A minibinder for PRELI domain-containing protein 1

The binder covers a largely hydrophobic surface of mitochondrial PRELI domain-containing protein 1, formed by two helical segments, several loops and the neighboring strands. The binder has 65 residues in three helices, and its second helix lies across this surface. All structures and binding outcomes here are computed, not measured.

Target sequence: MVTDFSFVGLIKGTWNQVSTAFWQKYPNPYSTNVLTEDVIFREVTPDNRLLSRRLLTKTGPVPRWAESFFTSFTAYYVIEDSVVDPVNKTMVTFTRNISHTHFISVKEQCVYRVNPEDSNWTEINKKAWISSSMFGLSKPVKELGLARVKDTVPNTMKGFEYILAKMMDEEKAKDMASQAQKKQ

Starting binder: PVKLPKISREEAIELLRKFLRWAKAGGSSDAILVLSMFVMTLEYARRAGVSEEEREKIMEEVEEE

Predicted structure:
Amino acid sequence: MVTDFSFVGLIKGTWNQVSTAFWQKYPNPYSTNVLTEDVIFREVTPDNRLLSRRLLTKTGPVPRWAESFFTSFTAYYVIEDSVVDPVNKTMVTFTRNISHTHFISVKEQCVYRVNPEDSNWTEINKKAWISSSMFGLSKPVKELGLARVKDTVPNTMKGFEYILAKMMDEEKAKDMASQAQKKQ
Amino acid sequence: PVKLPKISREEAIELLRKFLRWAKAGGSSDAILVLSMFVMTLEYARRAGVSEEEREKIMEEVEEE
């Protein structure tokens, strides 16, 4: 299948920090449309990989002029499958909408690995595929879809930056509280 | 099969123009929402008798605005 969208970026955190941040990603101010996230499956394999499936509920308020035409669009569901391999320091995620699939299917794969040029950073490789089951994807629908998928990248990156900063602040607060407790 | 309320040809054309203008002005950052609305809007128009050529012309007209 031909990749419709592809992006490579850097997250300023180690692979260990980024893989941890992934599980604390919600809530954050750069993904306010995610209402809930639930781990519905999780398993550790004999070769020490973590397999997980998350169910995300996302809100999609329609504009007032559209309400009578799109009455069931206020919330929709996304499945996120992931494999975390701490031995090889890779995390692969695969997401797809399971609501509105009669109209559109958007699938995304993200691969997180140690940046080969600076081990303090993590490389994210994002690929996406857009299709429709009603009829072949018309050029205008595909072009709009690619633009919208591209527009999600800055918020994804800022979301990781926010969570990583929050994790570091929490770690510093724990260290200071522990040192204060030991002095007593 | 997708179940949609029946709308008139005129309503379907107006819905398509409103969607295209809204999306051009930024619309929503939610790709699934925007794309679902687009495909559903096109299906409303198809069921209302708006031909593929007419839908394409409307899309061109709004893009040129």

Each design adds mutations to the baseline, the best binder so far, and is compared with it. The starting binder is the first baseline.

Design 1. With V39F and M40I in place, predicted binding stays level. Both positions are on the binder's second helix. V39 touches the target's F103, M134 and V141. The larger phenylalanine gives up M134 and also reaches I104, S132, F135 and L137. I40 meets the same target rings as M40 (F70, F73 and F103), while the binder's L33 and S36 slip off F73. Gains and losses in packing may cancel. Neither mutation is kept.

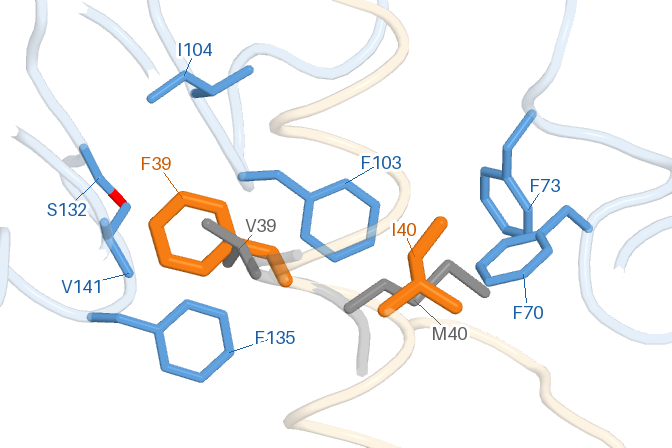
V39F and M40I near target F70, F73, F103, F135 and V141, with old side chains in gray, new ones in orange and target residues in blue. In every panel, a dashed line is a polar contact in that particular model; the text follows the consensus of the predictions, so the two can differ.

Design 2. Modeling suggests that, upon W22I and D30R, the binder loses a great deal of affinity. W22, on the first helix, rests against the target's P63 and W65, whereas isoleucine reaches only W65. D30, in the loop before the second helix, hydrogen-bonds to the target's N33 and Y76. Arginine is longer, cannot accept those bonds as a carboxylate does, and finds no stable partner. The binder's S28 also loses its backbone hydrogen bond to target R148. Either mutation could explain the drop, and both are discarded.

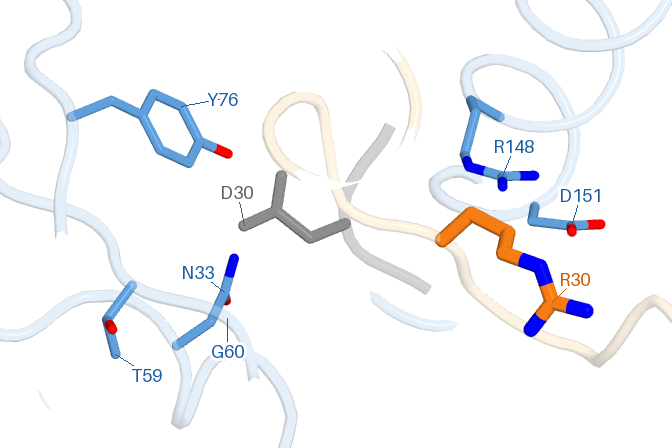
D30R with target N33, Y76, R148 and D151.

Design 3. The binder is altered by V2Y and F38H, and its predicted grip is about as before. In the N-terminal tail, Y2 lies against the target's H102 and F103, just as valine does. On the second helix, F38 covers the target's P140, V141 and L144, but the smaller, more polar histidine retains only V141. The binder's F19 and L35 also leave L144. The contacts do not explain why these losses cost so little. The baseline is unchanged.

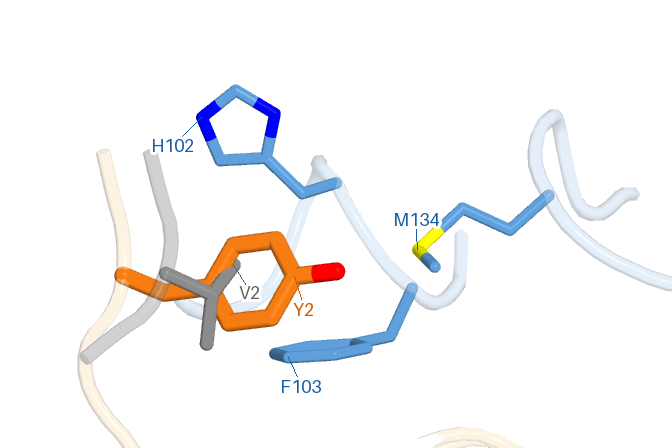
V2Y with target H102, F103 and M134, the old binder overlaid on the new pose.

Design 4. With F19Q and L33D in place, computed binding holds roughly steady. F19, on the first helix, sits against the target's W65 and L144, while glutamine only grazes P61. On the second helix, L33 touches the target's G60 and F73. Aspartate instead forms a salt bridge with K58 and hydrogen bonds with N33 and Y76, the target residues that the binder's D30 engages in the baseline. The binder adopts a different pose, so this result says little about either substitution in the original one. Neither is carried forward.

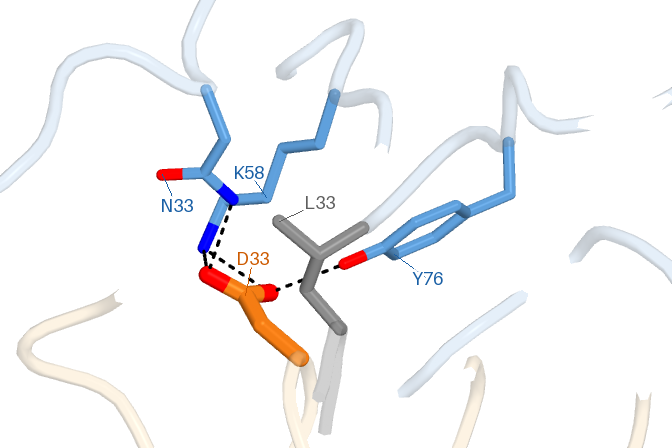
L33D with target N33, K58 and Y76, the old binder overlaid on the new pose.

Design 5. Modeling suggests that the binder retains its affinity upon I7V and F38Y. Both mutations are conservative. V7, in the tail, still reaches the target's F69 despite being a carbon smaller. Y38 covers the target's P140, V141 and L144 as phenylalanine does, and its hydroxyl finds no hydrogen-bond partner on the target. Similar side chains making the same contacts fit the level result, and the baseline stands.

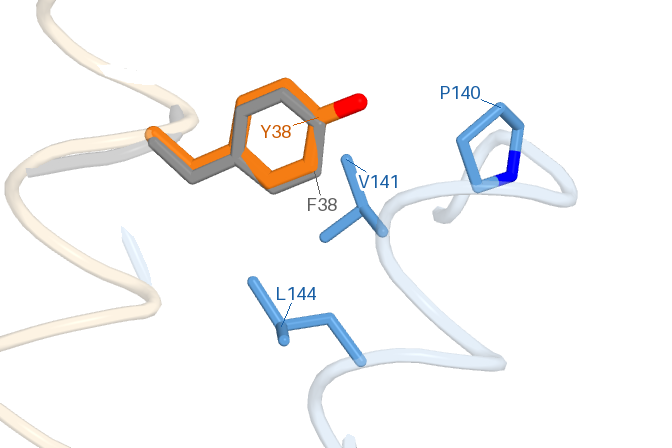
F38Y with target P140, V141 and L144.

Design 6. The binder takes I32W and E43F, and its modeled hold on the target hardly changes. I32, at the start of the second helix, sits against the target's Y76, N97 and V106. Tryptophan keeps these, extends to F73, H100 and I104, and hydrogen-bonds to the I104 backbone. Farther along the helix, E43 touches target M134, but phenylalanine makes no lasting contact. The bond from binder S28 to target R148 is also lost. There seems to be room for a large ring at position 32, but the pair brings no net gain and is dropped.

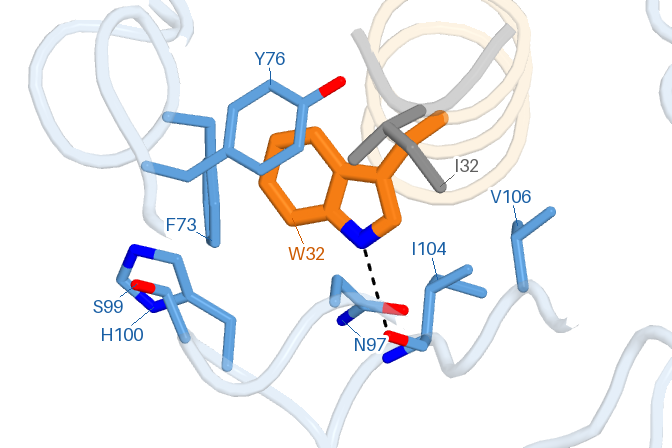
I32W with target F73, Y76, N97, H100, I104 and V106.

Design 7. With I32Q and M37V in place, predicted binding falls. Glutamine has the same target neighbors as I32 (Y76, N97 and V106) but brings a polar amide that makes no hydrogen bond to them. In the middle of the second helix, M37 spans the target's P63, F70 and F73, and the shorter valine misses P63. That contact also disappears in design 1 without harm, so it is unlikely to be the whole explanation. Burying an unpaired amide may contribute, as may valine's poorer fit to a helix. Both mutations are set aside.

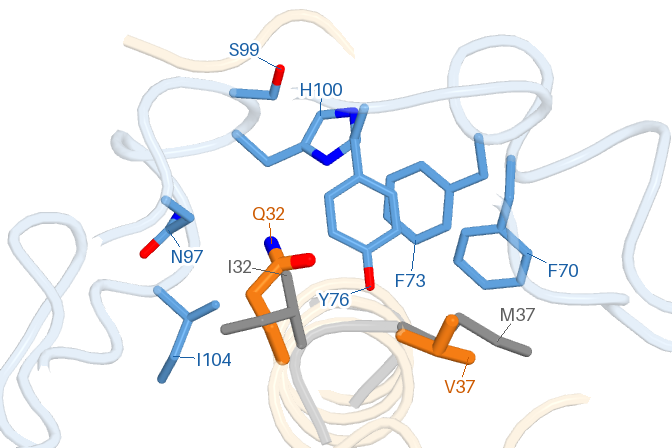
I32Q and M37V with target F70, F73, Y76, N97 and H100.

Design 8. Modeling suggests that, upon K18E and F19K, the binder's affinity drops sharply. In the baseline, both first-helix residues lie against the target's W65, and F19 also reaches L144. The mutant cannot be placed on the target with confidence, so its contacts are unknown. Glutamate may suit the tryptophan ring less well than lysine does, and a charge at position 19 may disturb the hydrophobic interface or the binder's own fold. The two effects cannot be separated, and the baseline stays.

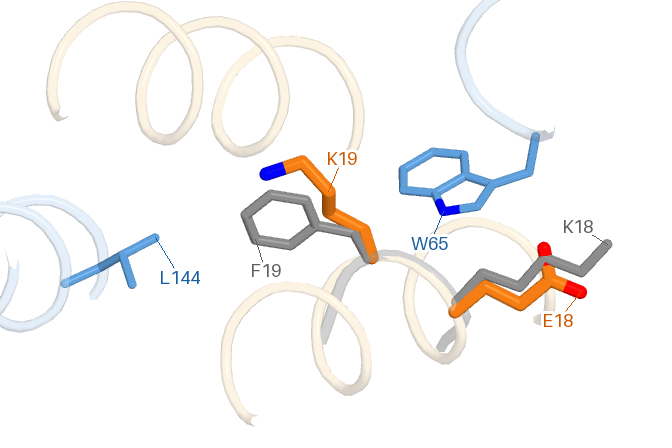
F19K and K18E with target W65 and L144.

Design 9. The binder is altered by L33F and L42F, which leaves its predicted grip much the same. F33 keeps leucine's contacts with the target's G60 and F73 and extends along the loop to P61 and V62. Later in the second helix, L42 only brushes the target's S138 and V141, whereas phenylalanine settles against L137. Both rings fit, but extra hydrophobic contact at these sites is apparently not enough to help. Neither is kept.

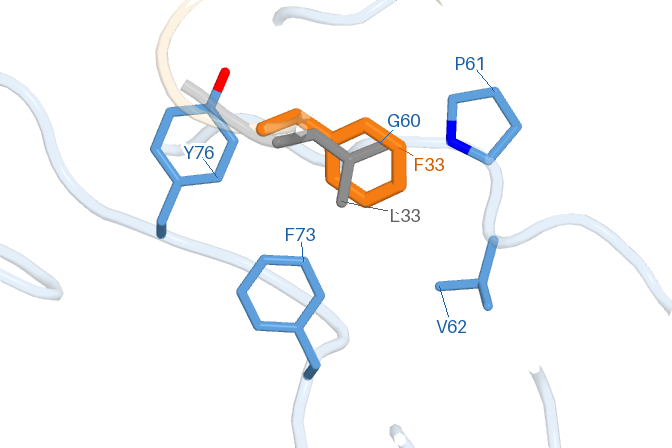
L33F with target G60, P61, V62, F73 and Y76.

Design 10. With P5K and I32V in place, predicted binding rises. P5, in the tail, has no consistent contact with the target. Lysine hydrogen-bonds to the target's S68 and lays its long side chain against S68 and F69. V32 preserves the contacts of isoleucine with target Y76, N97 and V106, and the binder's L35 gains target V141. The new attachment for the tail is a plausible source of the improvement, although neither mutation is tested alone. This design becomes the baseline.

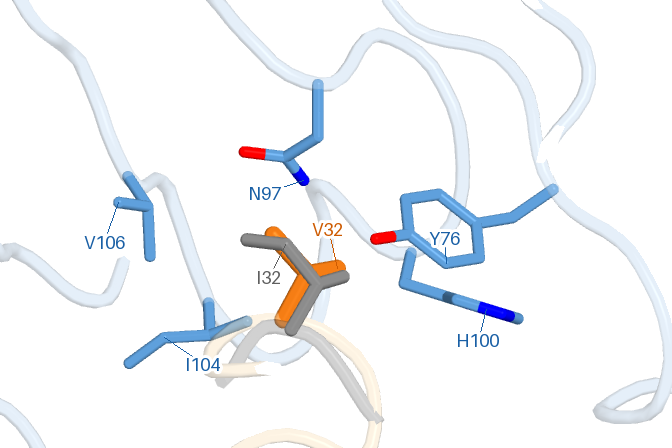
I32V with target Y76, N97, H100, I104 and V106.

Design 11. Modeling suggests that the binder loses affinity upon L33I and L35I. I33 keeps the target's G60 and F73 and adds Y76. L35, on the second helix, nestles among the target's I104, I130, V141, L144 and G145, and isoleucine no longer reaches I130. The binder's V2, V39 and E43 also lose contact with target H102, V141 and M134, respectively. Isoleucine branches closer to the backbone than leucine, which may shift how the helix sits. The baseline keeps both leucines.

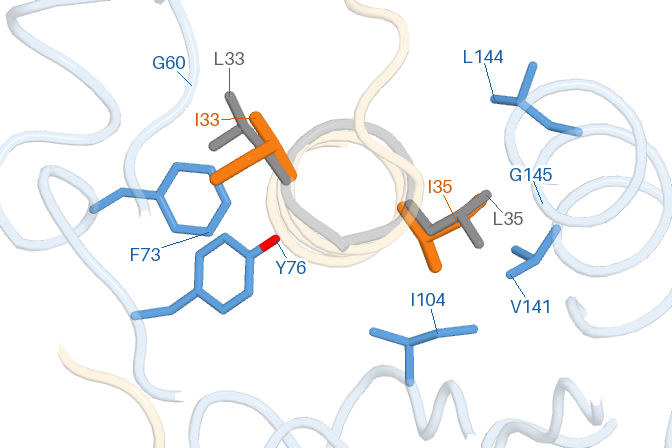
L35I and L33I with target G60, F73, Y76, I104, V141, L144 and G145.

Design 12. The binder receives L33I and F38I, and its computed grip is about unchanged. Here I33 touches the target's G60 and Y76 but leaves F73. I38 retains target V141 and loses P140 and L144. The binder's F19 moves from L144 to the target's P63, A66 and F70, which may compensate. Since L33I is tolerated here, L35I is the likelier cause of the fall in design 11, though the differing partner mutations leave this uncertain. Neither change is adopted.

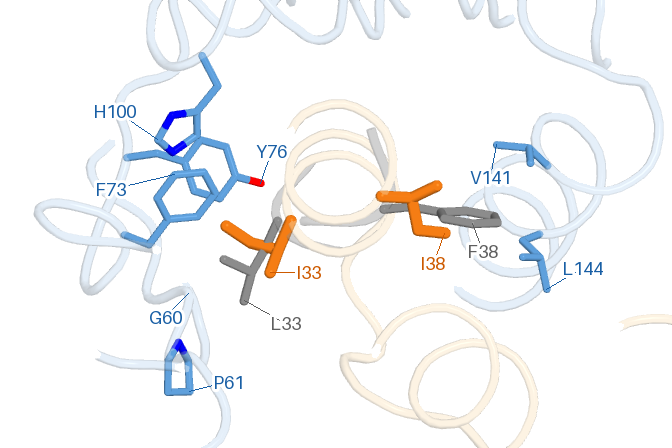
L33I and F38I with target G60, F73, Y76, V141 and L144.

Design 13. With I7N and S28G in place, expected binding stays level. The polar asparagine gives up the contact between I7 and the target's F69, and the tail loosens elsewhere: V2 leaves target H102 and F103, and K5 loses its hydrogen bond to target S68. In the loop after the first helix, G28 keeps the hydrogen bond to target R148, which runs through the backbone and needs no serine side chain. The binder's G27 now bonds to R148 too, perhaps offsetting the losses in the tail. The baseline remains design 10.

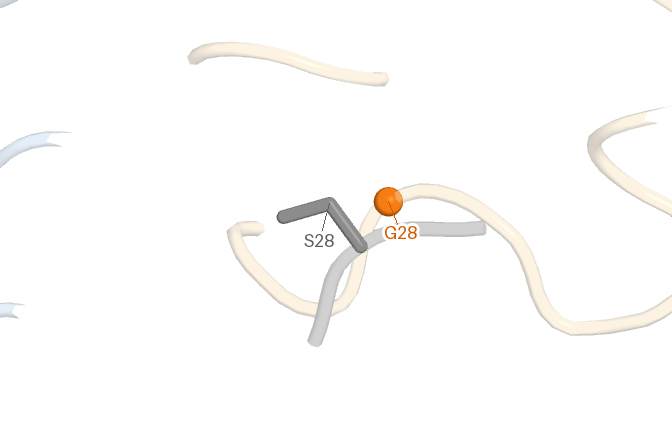
S28G, with no target residue close enough to be drawn.

Design 14. Modeling suggests that, upon F19V and V32T, the binder keeps its affinity. In this baseline F19 touches the target's L144, while valine meets W65 and F70 instead, so a smaller hydrophobic residue appears workable. Threonine resembles valine in shape and stays against the target's Y76 and N97, but loses V106. Position 32 therefore seems to tolerate some polarity in a compact side chain. Neither mutation is carried forward.

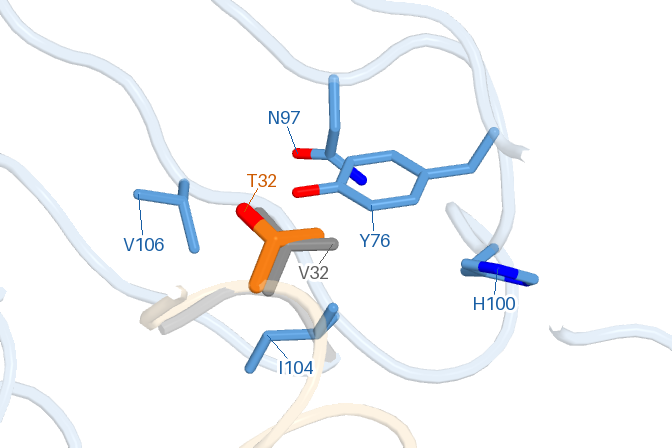
V32T with target Y76, N97, H100, I104 and V106.

Design 15. The binder is altered by L33H and M40K, and its predicted grip tightens. H33 keeps leucine's contacts with the target's G60 and F73, adds P61, and hydrogen-bonds to the backbone of P61 and F73. K40 lies against the target's F70, F73 and F103 as methionine does, and its amine bonds to the backbone of F69. Each residue thus preserves packing while pairing with the target's main chain. This may be why they do better than the purely hydrophobic replacements at these positions, though their separate shares are unknown. This design becomes the baseline.

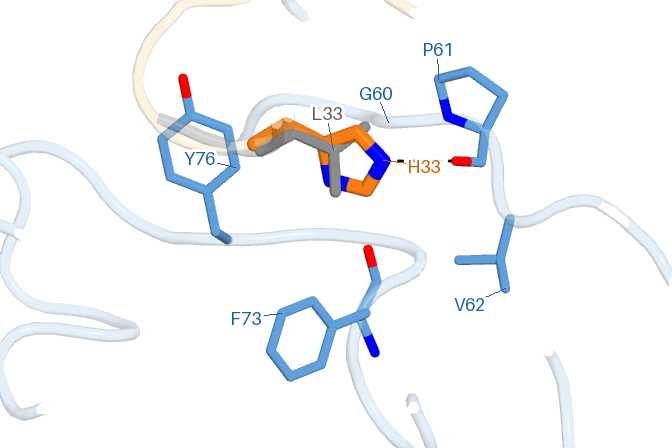
L33H with target G60, P61, V62, F73 and Y76.

Design 15 is the best overall, carrying P5K, I32V, L33H and M40K. Its interface is modeled with confidence, and its predicted binding is far better than that of the starting binder.

Final binder: PVKLKKISREEAIELLRKFLRWAKAGGSSDAVHVLSMFVKTLEYARRAGVSEEEREKIMEEVEEE

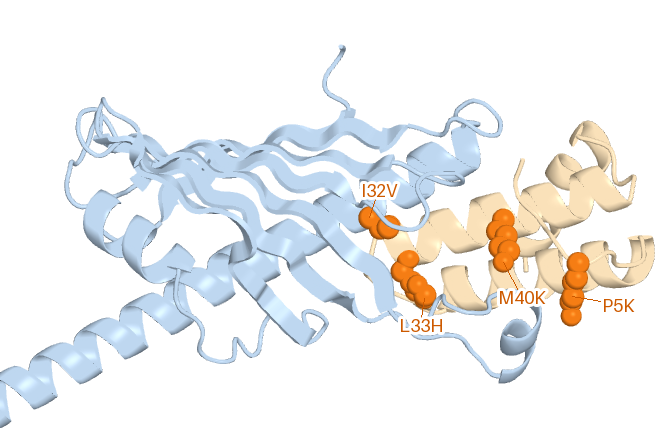
The final complex, with the target in pale blue, the binder in pale orange and side chains that differ from the start as orange spheres.

The predictions favor a hydrophobic second helix with well-placed hydrogen bonds along its edges. They favor leucine at binder position 35 against the target's I104, I130 and L144, methionine at 37 against F70 and F73, and a compact residue such as valine at 32 against Y76 and V106. Binder positions 33, 40 and 5 suit side chains that both pack and donate hydrogen bonds: histidine to the target backbone at P61 and F73, lysine to the backbone at F69, and lysine to S68. The best design also keeps K18 and W22 against target W65, D30 bonded to target N33 and Y76, and a loop whose backbone engages target R148.

Binder positions 2, 7 and 38 appear permissive, and larger aromatic residues at 32, 33, 39 and 42 bring no predicted gain in the pairs tried. The predictions argue most strongly against W22I with D30R and K18E with F19K, and also against I32Q with M37V and L33I with L35I. These warnings apply to the pairs, since no mutation is tested alone.